Side-chain replacements in a minibinder against an antitoxin domain

A phenylalanine on a target loop lies among leucines and alanines, forming a greasy patch with charged residues nearby. The target is an antitoxin Xre/MbcA/ParS-like toxin-binding domain-containing protein from a Burkholderiales bacterium, and the binder is a helical protein of 76 residues. All structures and binding effects here are computed, not measured.

Target sequence: MTQAAVLGGFAIGPSWASLAFQRGRQESPGKRRQAANAWMSAEEVAVLLLSGEFLDAGVAVPASFAPLAVESAVSSVRRWTQEGRIFAIHELYPRYQFDSRGRPYGAVERALEVLGSSEPFRVGNWFATPNARLKGRRPQELLASSPAEVLRVLEHSGAARPQSQAA

Starting binder: PGPEEDAAIKRILTEIIYALVDNLLQDEDNRRKVISFLENNPLTREELAAFVVLVRILIRREREDRRRASGLGPAA

Folding the sequences together gives this model.
Amino acid sequence: MTQAAVLGGFAIGPSWASLAFQRGRQESPGKRRQAANAWMSAEEVAVLLLSGEFLDAGVAVPASFAPLAVESAVSSVRRWTQEGRIFAIHELYPRYQFDSRGRPYGAVERALEVLGSSEPFRVGNWFATPNARLKGRRPQELLASSPAEVLRVLEHSGAARPQSQAA
Amino acid sequence: PGPEEDAAIKRILTEIIYALVDNLLQDEDNRRKVISFLENNPLTREELAAFVVLVRILIRREREDRRRASGLGPAA
Repeated sequence: MTQAAVLGGFAIGPSWASLAFQRGRQESPGKRRQAANAWMSAEEVAVLLLSGEFLDAGVAVPASFAPLAVESAVSSVRRWTQEGRIFAIHELYPRYQFDSRGRPYGAVERALEVLGSSEPFRVGNWFATPNARLKGRRPQELLASSPAEVLRVLEHSGAARPQSQAA
Repeated sequence: PGPEEDAAIKRILTEIIYALVDNLLQDEDNRRKVISFLENNPLTREELAAFVVLVRILIRREREDRRRASGLGPAA
């Protein structure tokens, strides 16, 4: 029996209404661009990383070797995923994991360590859920502005909920 | 810049790229791809300067990954 998923839209799981809202945003020009920016393929993460790296160097990436540069950055993104520094949900990376230069926040790696690197839905849900210790804010909203606060709350979650010894 | 000066700058930049690869870029796949690309694709002076930046980015990324790596084995 599914109780919370049916009532009121408060407990929005993976519902068709949520998907229809997402698609409507993607079909609107400005909203589609914003939704696309919220979820990134590995290649899009790689482009973000490269853009930041070349911006820091003050040099544009020439088209002649852009594919080589992107390929090298995609390899890094894949390795970061394998090493538990970032996570993907259905092969899409939430944008909030990365700073404006495409570098992953350390708090994401820590969350994967605490909550389980094999559980990307659990980690994503934690970042998306309003947290009383953050005054009702979602952890994903604070990664850029207050990463130390996110880490502190995350560590309290681990300390307050000891890992099962058998599981 | 005249043609002779342009060629000299390109040569210097190319030498810098080889030195960066030989001394600092550790991932063999990256080394092979960089050198193969350079040898098979003539680049303008401006493109070579940007290519130096790419190689330095690769080196920096490898060092940061190694510094941050919690795995005991090599990342490569």

Each variant is built on and compared with the working design, the best so far. Replacements always refer to the binder.

The first variant combines L58T and R61W in helix 3. Leu58 grazes target Ser72, while Arg61 lies against target Leu49 and Ala73 and forms a salt bridge with Glu53. This form is predicted to perform worse than the working design. It has no reliable placement on the target. Tryptophan cannot keep the salt bridge, a plausible cost, though L58T may contribute.

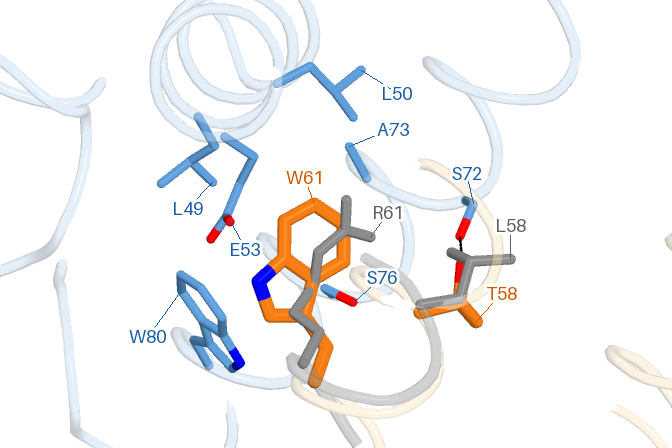
R61W and L58T near target Glu53, Ser72 and Ala73, with old side chains gray, new ones orange and target residues blue. The close-ups each come from a single predicted structure, whose polar contacts are dashed; the discussion ignores those that don't recur across predictions.

L43I changes a loop leucine that only brushes target Ser64. The predicted outcome is a loss of affinity. The binding geometry becomes uncertain, which so slight a contact does not explain.

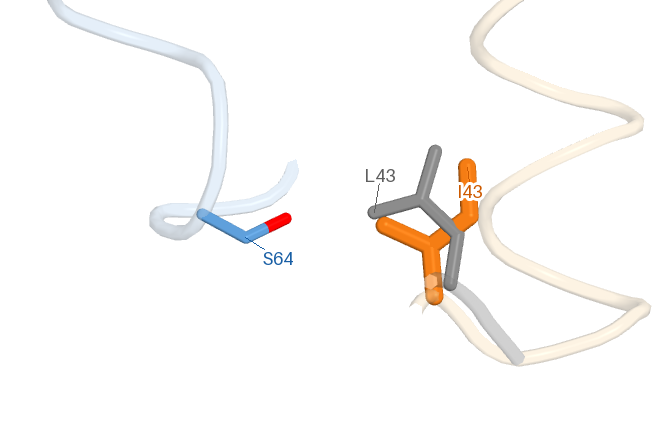
L43I beside target Ser64, overlaid on the working design's pose.

F37M replaces a helix 2 ring that rests on target Phe65 and Leu68. Adding it should weaken binding. No dependable complex emerges; a flexible methionine probably covers this patch less well than a flat ring.

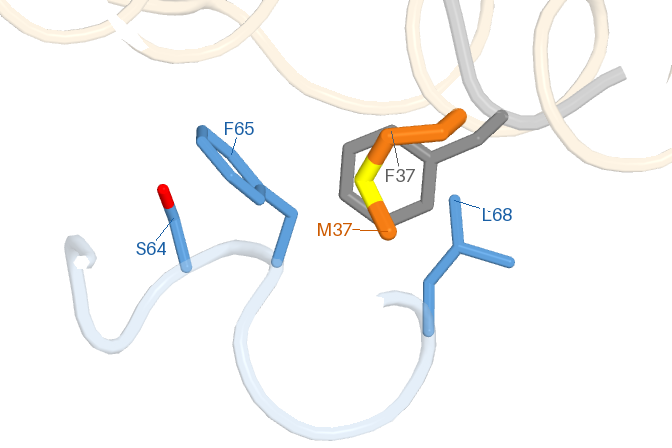
F37M with target Ser64, Phe65 and Leu68.

L54F alters a helix 3 leucine that contacts the target's Phe54, Phe65 and Ala69. Its computed effect on binding is strongly favorable. The ring keeps those partners and also reaches target Leu68 and Ser72, while binder Arg61 gains a hydrogen bond to the Ser72 backbone. Phenylalanine seems to fill space that leucine leaves empty. This becomes the working design.

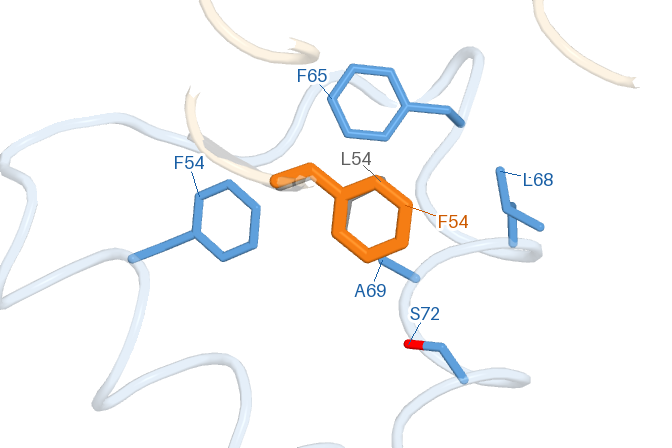
L54F among target Phe54, Phe65, Leu68, Ala69 and Ser72.

Next come F51I and I57R. Binder Phe51 covers target Phe65 and Leu68, and Ile57 lies against the target's Glu53 and Phe54. Following these replacements, the binder is expected to bind far less tightly. Its position is unresolved. Losing a ring or bringing a charge against the target's Phe54 could each be responsible.

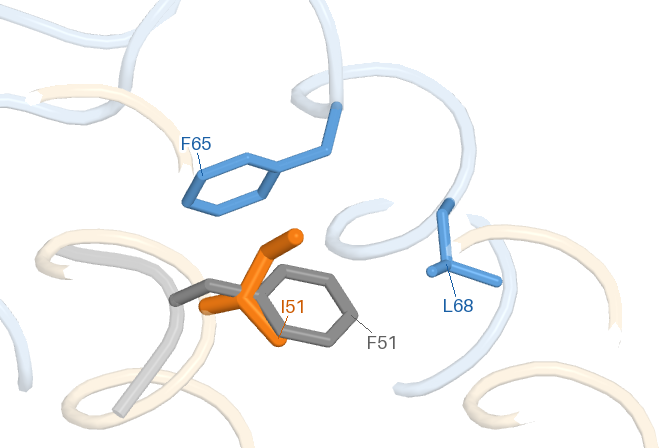
F51I with target Phe65 and Leu68, overlaid on the working design's pose.

K33R replaces a helix 2 lysine that leans on target Glu71 and forms a salt bridge with it. The predicted affinity comes out about even. Arginine keeps the bridge and rests on target Leu68, suggesting that either positive side chain serves. The working design retains lysine.

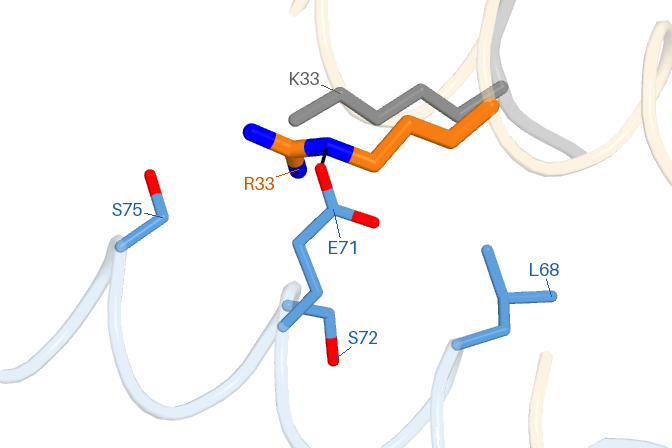
K33R near target Leu68 and Glu71.

K33F, E47M and R68M arrive together. Binder Lys33 pairs with target Glu71, and Glu47 touches target Pro62 and hydrogen-bonds to Ser64. Binder Arg68 bridges to target Glu109 while lying against the similarly charged Arg85. This form performs far worse in the prediction. It finds no convincing fit, perhaps because the nonpolar replacements give up those salt bridges and the hydrogen bond at once.

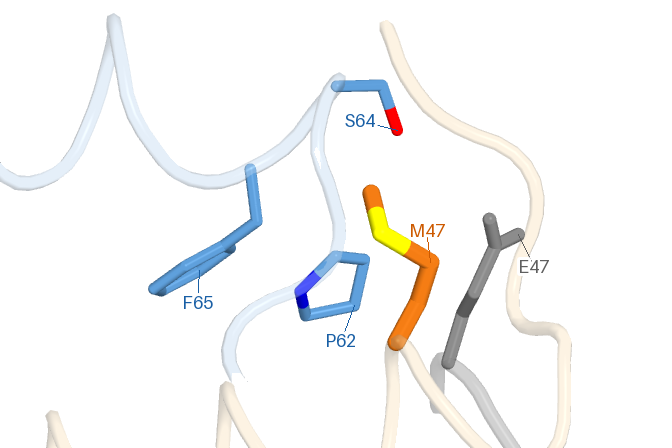
E47M with target Pro62, Ser64 and Phe65.

K33Y and I57L change the lysine paired with target Glu71 and the isoleucine against the target's Glu53 and Phe54. A large loss of affinity is predicted. The model cannot place this binder with confidence. Tyrosine lacks the positive charge and leucine branches differently from isoleucine, but their effects cannot be separated.

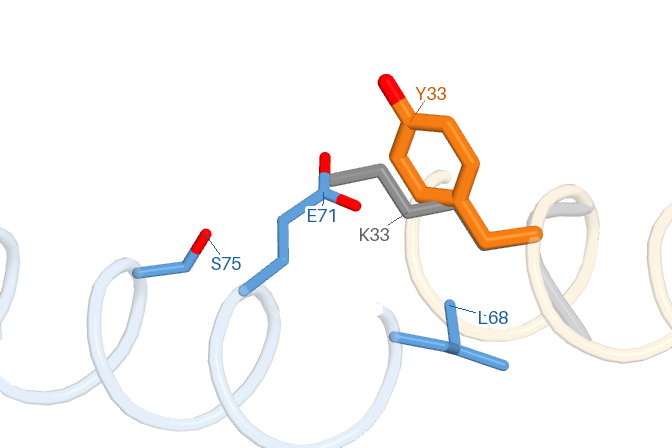
K33Y near target Leu68 and Glu71, overlaid on the working design's pose.

The next variant carries G2S, Q26E and F54W. Gly2 and Gln26 are loop residues without lasting target contacts, whereas binder Phe54 nestles among the target's Phe54, Phe65, Leu68, Ala69 and Ser72. These replacements should make binding much weaker. The loop positions remain uninvolved, and tryptophan loses Ser72. Also gone are the Lys33 bridge to target Glu71, the Phe51 contact with target Leu68 and the Arg61 bond to the target's Ser72 backbone. The larger ring probably pushes the surfaces out of alignment, although it is not tested alone.

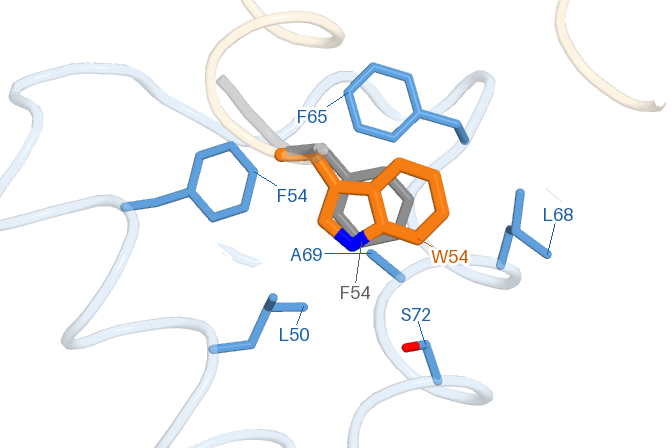
F54W among target Phe54, Phe65, Leu68, Ala69 and Ser72.

D22E, V34I and A49I fall in helices 1, 2 and 3, at positions with no persistent target contact. Their combined effect on binding is computed to be favorable. Only Ile34 reaches the target, grazing Leu68. Binder Arg60 no longer sits near the like-charged target Arg103, and Arg61 loses a hydrogen bond to target Ser72. These small shifts do not clearly explain the gain. All three replacements enter the working design.

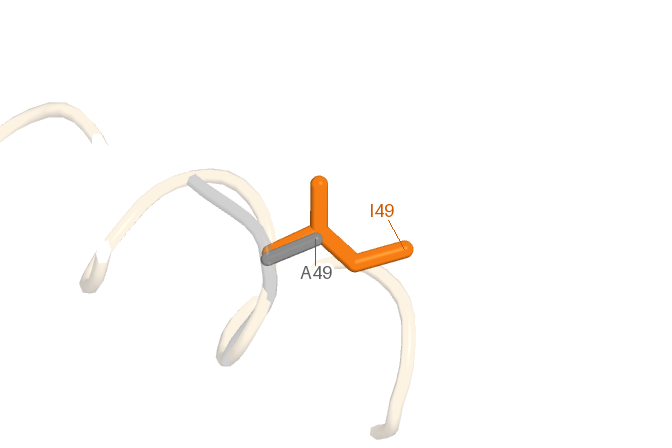
A49I, with no target residue near enough to be drawn.

F51L replaces the ring lying across target Phe65 and Leu68. With it, the binder is expected to hold the target far less tightly. Leucine keeps Phe65 but loses Leu68. Binder Lys33 now meets target Leu68 and Phe37 meets target Ser64, evidently without compensating. The ring's breadth appears necessary to span the patch.

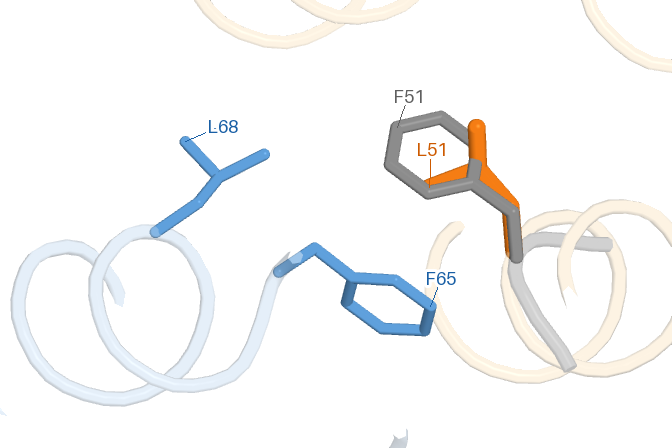
F51L with target Phe65 and Leu68.

R61K, D65E and R68F follow. Binder Arg61 bridges to target Glu53, touches Ala73, and hydrogen-bonds to Ser76 and the Ser72 backbone. Binder Asp65 bridges to target Arg79 and Arg85 and hydrogen-bonds to Trp80, while Arg68 pairs with target Glu109 beside Arg85. The modelled affinity comes out far behind.

Lys61 keeps the bridge and touches target Leu49 but lacks the hydrogen bonds. Glu65 holds target Arg79 and Trp80, loses Arg85 and approaches the like-charged Glu83. Phe68 rests on target Arg85 and Glu109 without a salt bridge, and the binder's Phe54 loses the target's Phe54. Any of these losses could contribute.

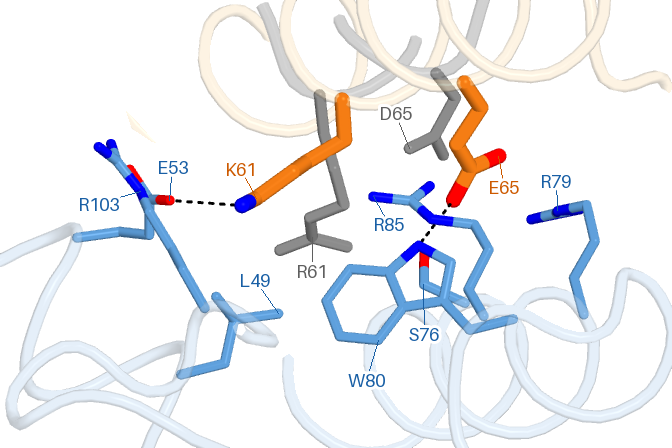
R61K and D65E near target Glu53, Ser76, Arg79, Trp80 and Arg85.

D29N and D65S remove two negative charges. Asp29 in helix 2 has no regular target partner, whereas Asp65 engages target Arg79, Trp80 and Arg85. This form is predicted to perform better than the working design. Asn29 stays clear of the target, and Ser65 only skims target Arg79 and Glu83. Binder Val53 picks up target Ala57, and Arg61 exchanges its hydrogen bond to target Ser76 for one to Ser72. Exposed salt bridges may yield little once the cost of shedding water is paid, but neither replacement can be credited alone. Both are carried forward.

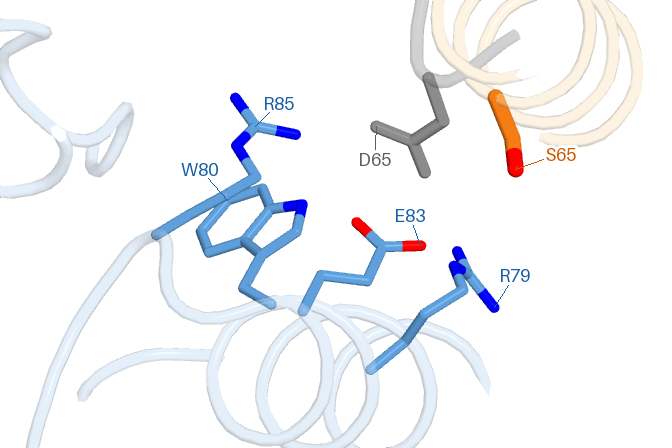
D65S with target Arg79, Trp80, Glu83 and Arg85.

F54S and R61L change the binder ring seated between the target's Phe54 and Phe65, and the arginine contacting target Glu53, Ser72 and Ala73. The prediction is a large loss of affinity. No trustworthy arrangement results. Serine probably leaves the hydrophobic hollow unfilled, and leucine offers neither a salt bridge nor a side-chain hydrogen bond.

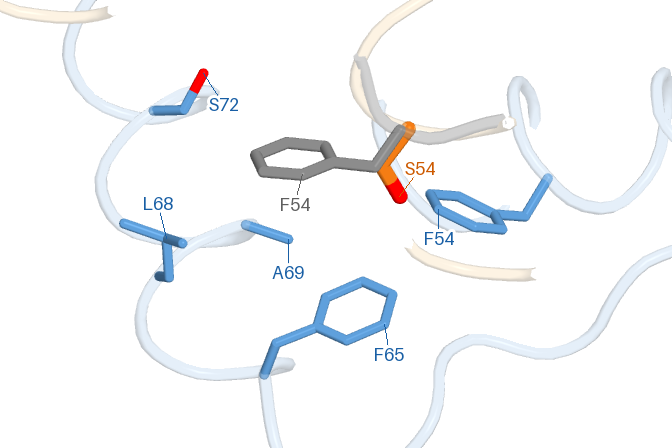
F54S near target Phe54, Phe65 and Ala69, overlaid on the working design's pose.

F51L returns in the updated working design, where Phe51 still covers target Phe65 and Leu68. It should make binding much weaker. Leucine again loses Leu68, with the same shifts at binder Lys33 and Phe37, reinforcing the case for a ring here.

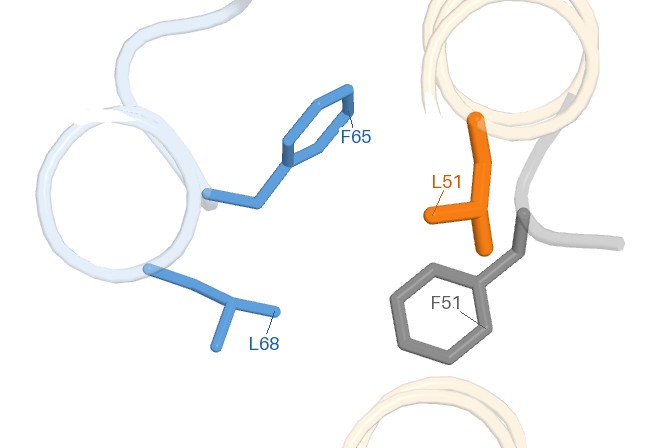
F51L beside target Phe65 and Leu68.

Another variant joins A50G, F51L and R61V. Binder Ala50 sits against target Pro62 and Phe65, Phe51 against target Phe65 and Leu68, and Arg61 against target Glu53, Ser72 and Ala73. The computed effect on binding is strongly unfavorable. The complex is poorly defined. F51L is already costly alone; glycine may also loosen the helix, and valine cannot form a salt bridge.

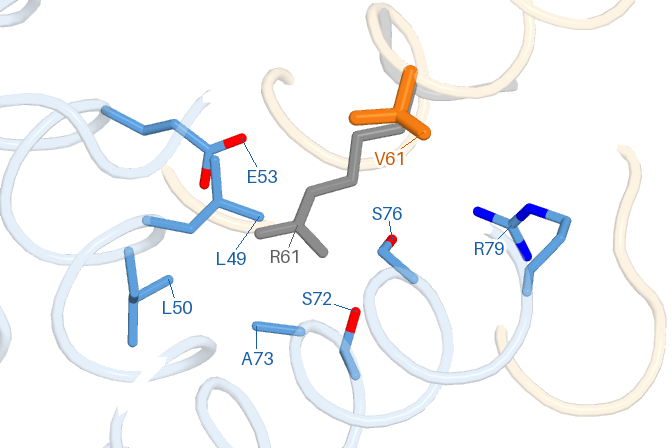
R61V near target Glu53, Ser72 and Ala73, overlaid on the working design's pose.

The best design overall carries D22E, D29N, V34I, A49I, L54F and D65S. It is predicted to bind far better than the start, with a confidently modelled interface.

Final binder: PGPEEDAAIKRILTEIIYALVENLLQDENNRRKIISFLENNPLTREELIAFVVFVRILIRRERESRRRASGLGPAA

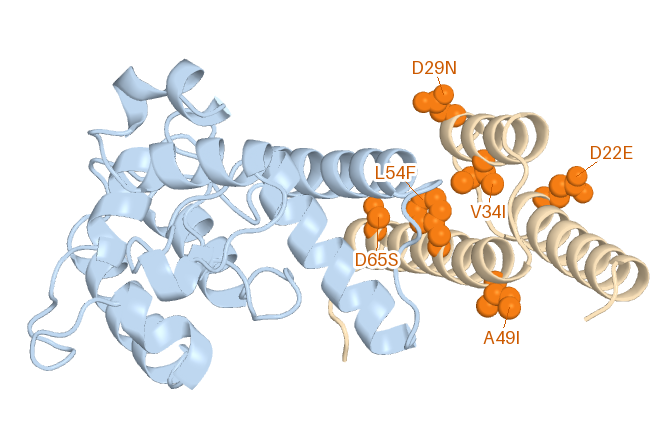
The final complex, with the target pale blue, the binder pale orange and side chains that differ from the start as orange spheres.

The predictions favor phenylalanines at binder positions 37, 51 and 54, gathered around target Phe65 and Leu68. Single replacements support each, with methionine at 37 and leucine at 51 or 54 faring worse. Tryptophan at 54 appears too large. Binder Ala50, Val53 and Ile57 extend the nonpolar face across the target's Pro62, Ala57 and Phe54.

Around this core, the predictions favor lysine or arginine at binder position 33 for target Glu71, and arginine at 61 for target Glu53 and Ser72. The best design also keeps Glu47 against target Ser64 and Arg68 against target Glu109. The evidence for needing these polar residues comes from combined replacements and is less certain, and position 65 can do without its salt bridges. The changes to avoid are shrinking the core rings, stripping several polar partners at once, and the seemingly mild swap of binder Leu43 for isoleucine.